# Mutating a minibinder against a Rhodopirellula protein disulfide-isomerase

The target is a protein disulfide-isomerase from Rhodopirellula, or possibly one domain of it. The binder is a helical protein of 90 residues.

Target sequence: MAAMTVFIGLVSSTASAEMPIIGKVVSSLSASKVARPSATELVSADTPMWHDDFDSGWAAARRSGRPMLIFITSEDCRFCDAMKQNTFCDASIRSRLANGFVPIILRPDTNPNILARIPVTTYPTTLLAVPRGKVIAHRVGYQPPDRLHELLGLAPSSPN

Starting binder: MKKLSKEKRLKLLEEIDELFDELLEKFEDNDEIGKLLFFMDINLETYSEYLTEEDYKEMKYYFEKFVNSNDEPEDIIEFLERLREERKKQ

Predicted structure:
């Protein structure tokens, strides 16, 4: 029953209810029907730019020196939907992510190779890692806004 | 096969965590090693309660070796991937 090489651990718990979804990448997020698309970087300042590709998020973190917040979600997951709607749509969370982190969203159907290497036992799972890849927090299950703020506060203020 | 006490497990985890820091610094320009260590870190966190003392000592031994040796990054990566594959079949 114990598989190895790999290490594993810990932590978890949470429960919750219904929810909608974060949705797509930034451009989709602002895919408003703005009369003039160019003026429409409507909400870029307080809208986090989610990477849906691990390697692109990794590269962005290396370039910016910002830590990565990695949200692992799946289809047909009520707690994932709750976290998307209640936590990632929270204005203070969005502002903090937009201004201090590289947010990455991973799903089994679109990120199978990466998720084959991460032992996800429960959806959702949230990871916080420094730009060089050290994991500094790992939370399993729904995280309401106050718990996510606590997790984000574990990130170091400087790049190393 | 004795299970580790919680105190001893946490001490070994702290020692391994320090070795992770040293490896990340030693290979700071190598994204492939960085990503590999990222995956290993999550796996260690997730399965720590199921690891024996021998497992922790083996991990510590290899990480100390990589910190202190002049092994090529590619050799380290290949070794870690092989170790992962062998243990996955357990």
């Amino acid at each position: 029953m114990a598989a190895m090489t790999v290490f594993i651990g810990l932590v978890s718990s949470t429960a919750s209810a219904e929810m909608p979804i974060i949705g797509k990448v930034v451009s989709s997020l602002s895919a408003s029907k703005v009369a003039r698309p160019s003026a429409t970087e409507l909400v870029s300042a307080d809208t986090p730019m989610w990477h849906d590709d691990f390697d692109s998020g990794w590269a962005a973190a290396r370039r910016s020196g910002r830590p990565m917040l990695i949200f692992i979600t799946s289809e047909d997951c009520r707690f994932c939907d709750a976290m998307k709607q209640n936590t990632f749509c929270d204005a203070s969370i969005r502002s903090r992510l937009a201004n201090g982190f590289v947010p990455i969203i991973l799903r089994p159907d679109t990120n199978p190779n990466i998720l084959a290497r991460i032992p996800v036992t429960t959806y959702p799972t949230t990871l916080l890692a420094v730009p060089r890849g050290k994991v500094i927090a790992h939370r399993v299950g729904y995280q309401p806004p106050d718990r996510l703020h606590e997790l984000l506060g574990l990130a170091p203020s400087s790049p190393n | 096969m004795k299970k580790l006490s919680k105190e001893k497990r946490l001490k070994l985890l702290e020692e391994i965590d320090e070795l992770f820091d040293e490896l990340l610094e030693k290979f700071e320009d190598n994204d492939e090693i960085g990503k590999l260590l990222f995956f290993m870190d999550i796996n260690l966190e997730t399965y720590s309660e199921y690891l024996t003392e021998e497992d922790y000592k083996e991990m510590k031994y290899y990480f100390e070796k990589f910190v202190n040796s002049n092994d090529e990054p590619e050799d380290i990566i290949e070794f870690l991937e092989r170790l992962r594959e062998e243990r996955k079949k357990q």

The site on the target is a hydrophobic surface formed by F54, W58, I70, I114, I118, P119, L127, A129 and V135, with charged D55, R62, R117, R132 and K134 around it. The starting binder lays helix 2 across this surface, while helix 1 reaches target R132 and K134.

All structures here, and the binding outcomes drawn from them, are computed rather than measured. Each step mutates the template, meaning the best binder so far, and is compared with it.

## Step 1: Y47R and R87M

The Y47R/R87M variant has predicted binding on par with the starting template. Binder Y47 rests against target P119, whereas arginine only grazes P119 and T121. In helix 4, M87 gives up the arginine's contact with target T5. Neither original contact seems essential, and the template stays.

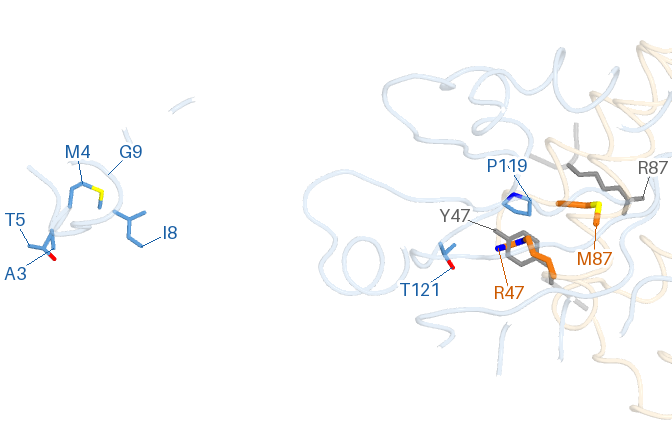
Y47R and R87M near target T5, P119 and T121, with old side chains gray, new ones orange and target residues blue. Only one of the repeated predictions is pictured each time, with dashes for its possible hydrogen bonds; only those that persist from model to model count as bonds in the text.

## Step 2: D17S and E45D

The D17S/E45D variant keeps its predicted affinity. In helix 1, serine replaces a salt bridge to target K134 with a hydrogen bond. In helix 2, the shorter acid hydrogen-bonds to target H138 instead of packing against it. Both partners remain engaged, which may explain the tie. Neither mutation is kept.

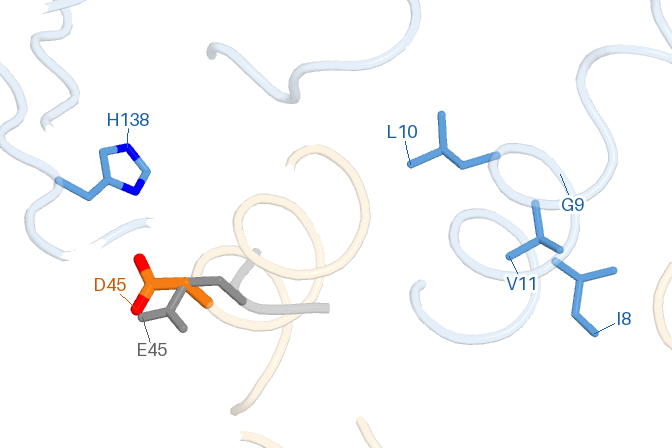
E45D with target H138 and residues I8 to V11.

## Step 3: K35Y and F38Q

The K35Y and F38Q substitutions greatly reduce predicted affinity. In the template, K35 pairs with target D55 and lies against F54 and W58, while binder F38 nestles among target F54, W58, I70, A129, G133 and V135. The variant cannot be placed reliably on the target and is dropped. A polar amide probably suits this hydrophobic pocket poorly, but either mutation could be responsible.

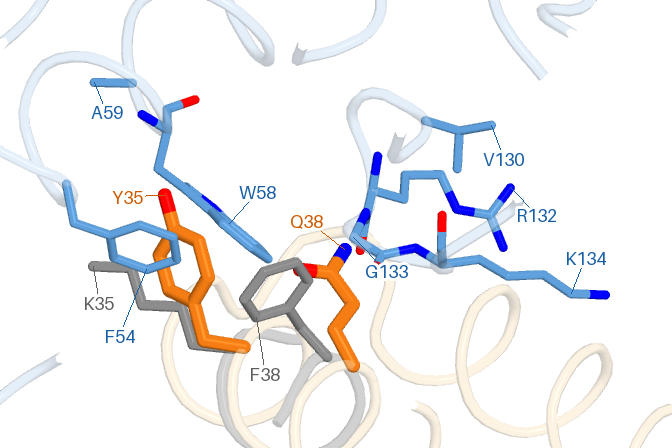
K35Y and F38Q laid onto the template's pose, near target F54, W58 and G133.

## Step 4: D29W and D41E

For the D29W/D41E variant, predicted affinity declines sharply. Binder loop residue D29 brushes target R62, and tryptophan finds no lasting partner. In helix 2, E41 preserves the aspartate's hydrogen bond to the target V135 backbone. The binder shifts, however, and its D17 and D21 lose target K134 while its E64 gains it. The local contacts do not explain so large a loss, and the template stands.

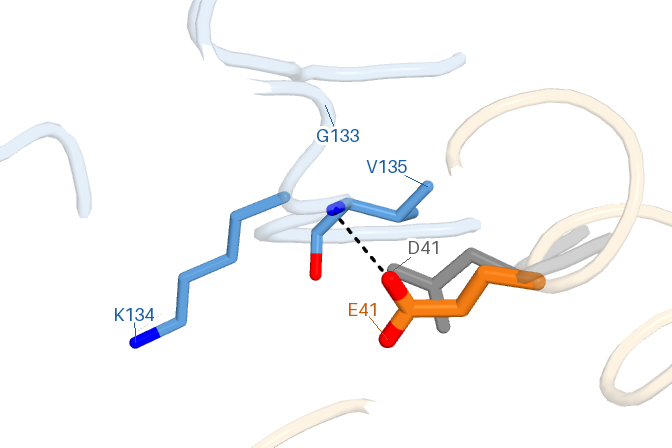
D41E beside target G133, K134 and V135.

## Step 5: L19F

L19F is predicted to make the binder bind worse, and is discarded. Neither side chain at this helix 1 position makes lasting contact with the target, so contacts offer no explanation. The pose moves, perhaps because the larger ring disturbs the binder's own packing.

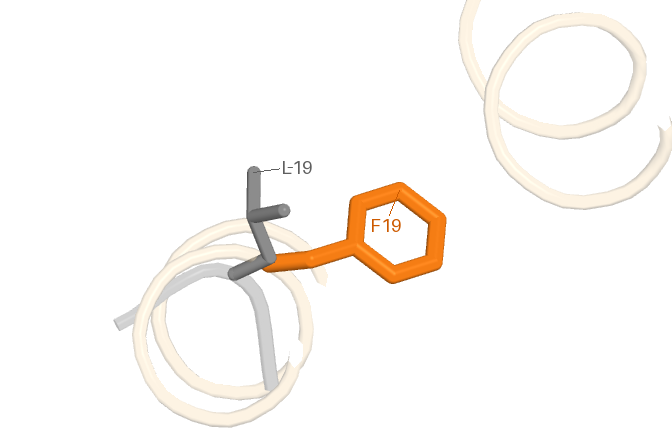
L19F, with no target residue close enough to draw.

## Step 6: D31R and N43H

The D31R/N43H change hurts predicted binding badly and is dropped. In helix 2, D31 hydrogen-bonds to target W58 and forms a salt bridge with R62; arginine only skims both. Binder H43 still meets target P119 but lacks the asparagine's hydrogen bond to the R117 backbone. Repulsion from target R62 is a plausible cause, although the mutations are not tested separately.

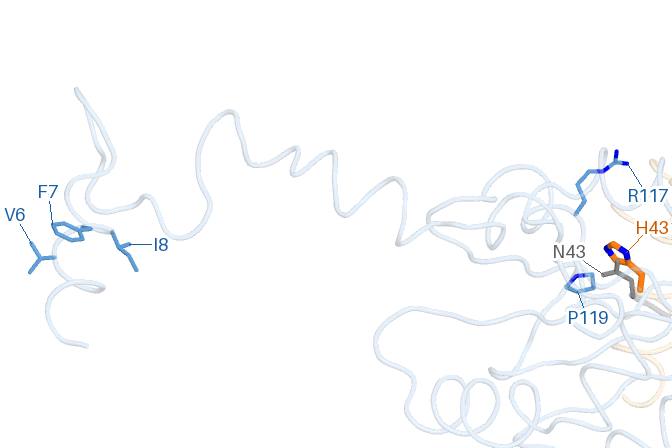
N43H near target F7, R117 and P119.

## Step 7: D17A and F39L

Modelled binding of the D17A/F39L variant is level with that of the template, which stays. Alanine gives up the salt bridge to target K134. In helix 2, leucine holds target I114 and R117 but loses the phenylalanine's contacts with F54 and I118. A smaller hydrophobic residue appears tolerable, possibly helped by a shift that pairs binder E22 with target R117.

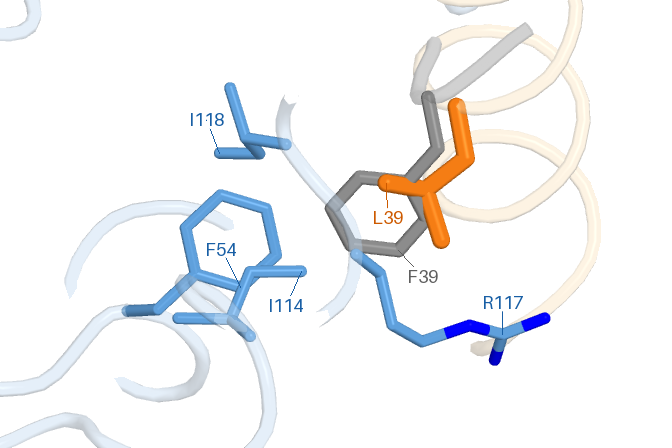
F39L among target F54, I114, R117 and I118.

## Step 8: L36E and N43L

The L36E/N43L variant retains its computed affinity. Binder L36 hardly reaches target R117, whereas glutamate forms a salt bridge with it. Binder L43 loses the hydrogen bond to that arginine's backbone and most contact with target P119. Gain and loss may cancel, and neither mutation is carried forward.

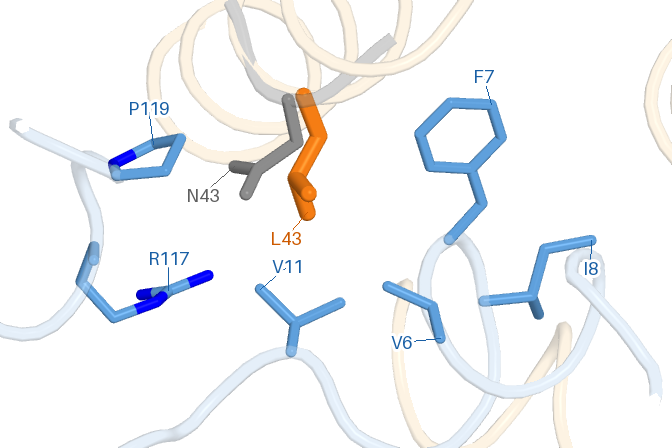
N43L near target F7, R117 and P119.

## Step 9: G34S and I42V

The G34S and I42V substitutions enhance predicted affinity. Both lie in helix 2. Glycine scarcely meets target W58 and R132, while serine sits against W58 and hydrogen-bonds to R62. Valine keeps the isoleucine's contacts with target I118, P119 and V135 and adds L127. Binder F38 also gains target I118.

The helix seems to seat more snugly, though neither mutation can take the credit alone. This variant becomes the template.

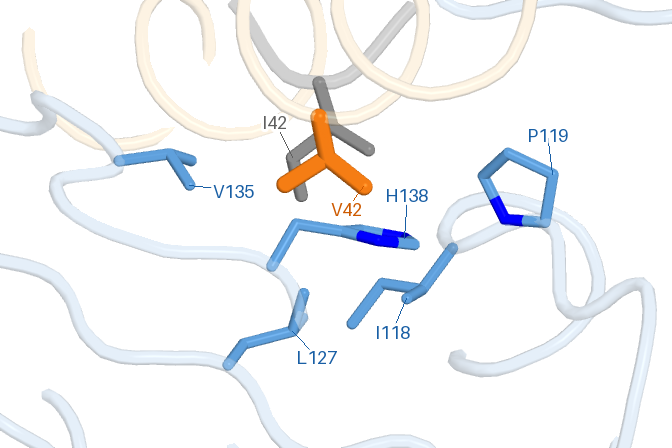
I42V among target I118, P119, L127, V135 and H138.

## Step 10: F38N and F39D

For the F38N/F39D variant, computed affinity falls steeply. The template's phenylalanines cover much of the hydrophobic site, including target F54, W58, I114, I118 and V135. With small polar residues in their place, no dependable bound structure emerges. Lost hydrophobic burial is the likely reason, and both rings are retained.

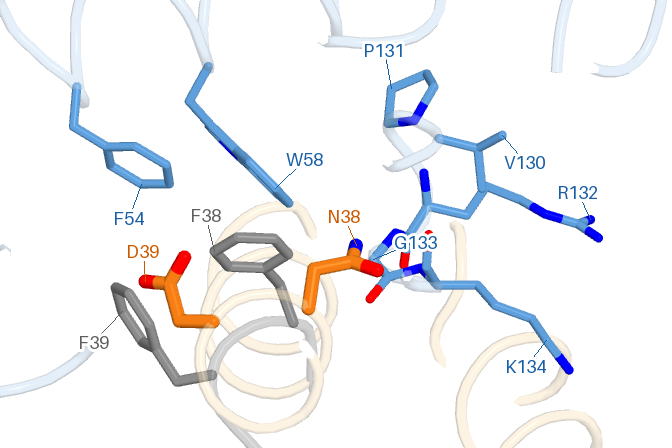
F38N and F39D laid onto the template's pose, near target F54, W58 and G133.

## Step 11: E64D

E64D makes the binder bind better in the prediction. In helix 3, E64 has no stable target partner, but the shorter aspartate forms a salt bridge with target K134. As the pose shifts, binder D17 and D21 lose their bridges to that lysine. Binder E22 now pairs with target R117, and binder S34 settles against target R132.

Similar salt bridges appear in the much weaker variant of step 4, so the benefit probably depends on the overall fit. E64D joins the template.

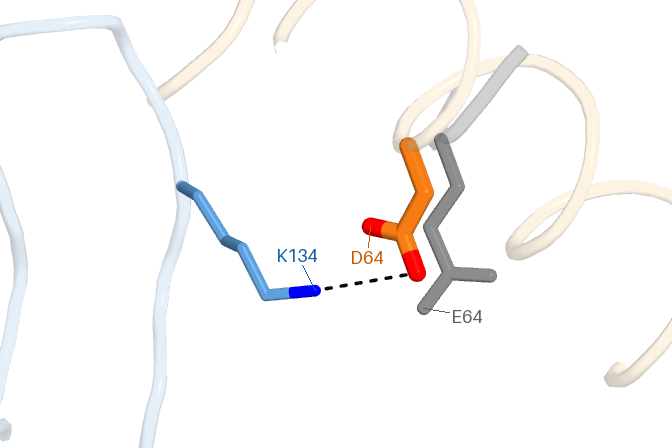
E64D and target K134, with the old binder laid onto the new pose.

## Step 12: F39Q

The F39Q change severely hurts modelled binding and is rejected. Glutamine still lies against target I114, R117 and I118 but loses F54. Leucine also loses that contact in step 7 without an overall penalty, so the likelier problem is a polar amide pressed against the target's isoleucines.

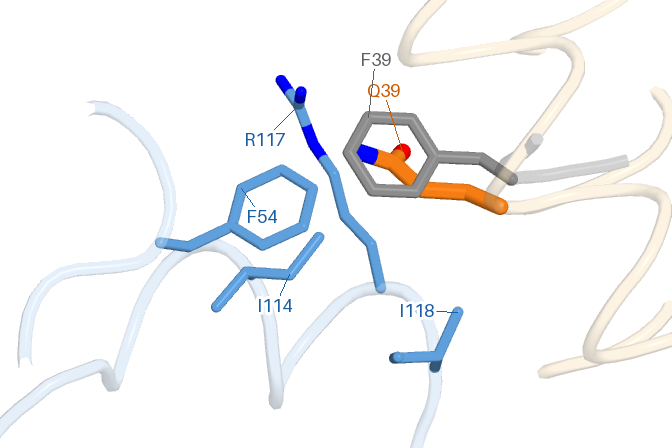
F39Q among target F54, I114, R117 and I118.

## Step 13: D41G

Predicted binding of the D41G variant is weaker than that of the template. Aspartate packs against target V135 and hydrogen-bonds to its backbone, while glycine makes only glancing contact. Losing this anchor probably matters, and glycine may also loosen helix 2. The binder keeps D41.

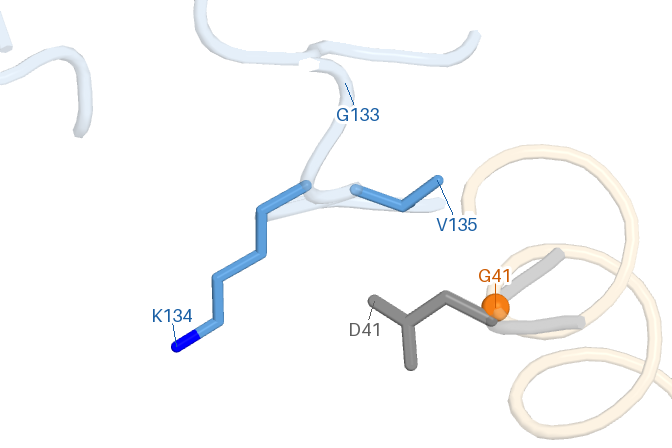
D41G beside target G133, K134 and V135.

## Step 14: K60Q

The K60Q variant loses predicted affinity and is set aside. In helix 3, lysine only brushes target V135, and glutamine has no persistent contact. That difference explains little. The cost may be indirect, since the pose shifts and binder E22 parts from target R117.

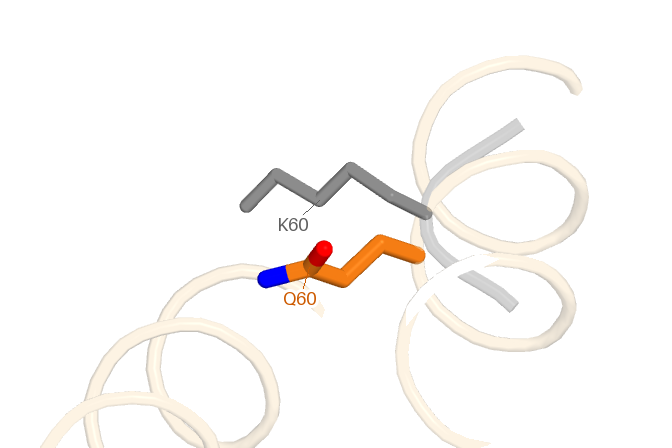
K60Q, with the old binder laid onto the new pose and no target residue near enough to draw.

## Step 15: F39Q and N43I

The F39Q and N43I substitutions strongly reduce computed affinity, leaving the template unchanged. Binder Q39 gains a hydrogen bond to target R117 but again loses F54. Binder I43 touches target P119, yet its side chain cannot bond to the R117 backbone. F39Q alone is already very costly, so the most we can say of N43I is that it offers no rescue.

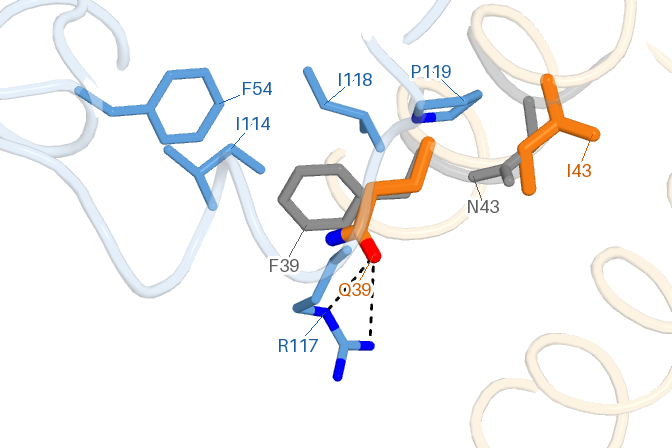
F39Q and N43I with target F54, I114, R117, I118 and P119.

## Step 16: L37F

For the L37F variant, predicted affinity drops a long way. In helix 2, leucine fits against target G133, which phenylalanine hardly contacts. The salt bridges from binder E22 and D64 to target R117 and K134 also disappear. The ring may be too bulky this close to the target backbone, and it is not kept.

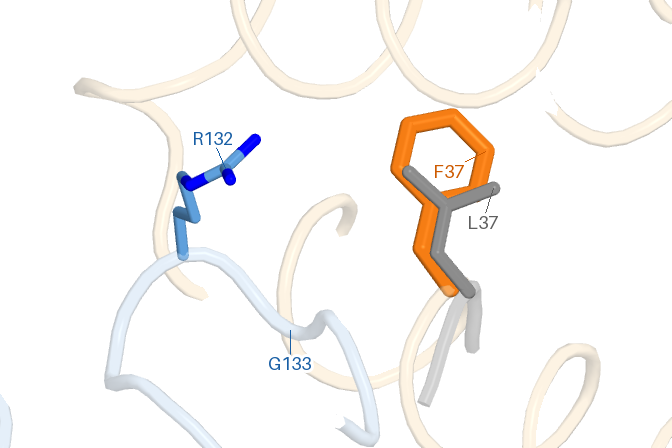
L37F beside target R132 and G133.

## The final design

The best design carries G34S, I42V and E64D. It is predicted to bind far better than the starting binder, and its interface is modelled with confidence.

Final binder: MKKLSKEKRLKLLEEIDELFDELLEKFEDNDEISKLLFFMDVNLETYSEYLTEEDYKEMKYYFDKFVNSNDEPEDIIEFLERLREERKKQ

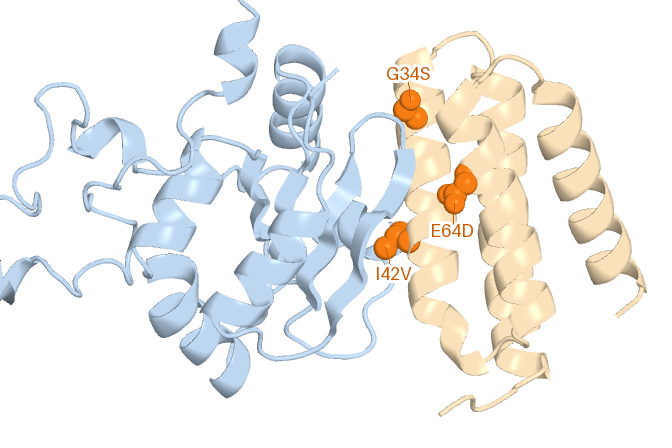
The final complex, with the target pale blue, the binder pale orange and the side chains from G34S, I42V and E64D as orange spheres.

## What this target wants from a binder

The predictions favor a helix with a hydrophobic center. Binder F38 sits among target F54, W58, I70 and V135, and binder F39 covers target I114 and I118. Leucine appears tolerable at position 39. Nearby, modest side chains are favored: binder S34 and V42, tested as a pair, and L37 against target G133.

Around that center, the models favor binder acids: D31 facing target W58 and R62, D41 bonding to the target V135 backbone, and D64 pairing with target K134. Binder positions 17, 45, 47 and 87 look more permissive, at least in paired mutations of the starting design.

The predictions argue against polar residues at binder position 39 and probably 38, glycine at 41, and possibly a positive charge at 31. They also disfavor phenylalanine at 19 or 37 and glutamine at 60, so even positions with little target contact deserve care.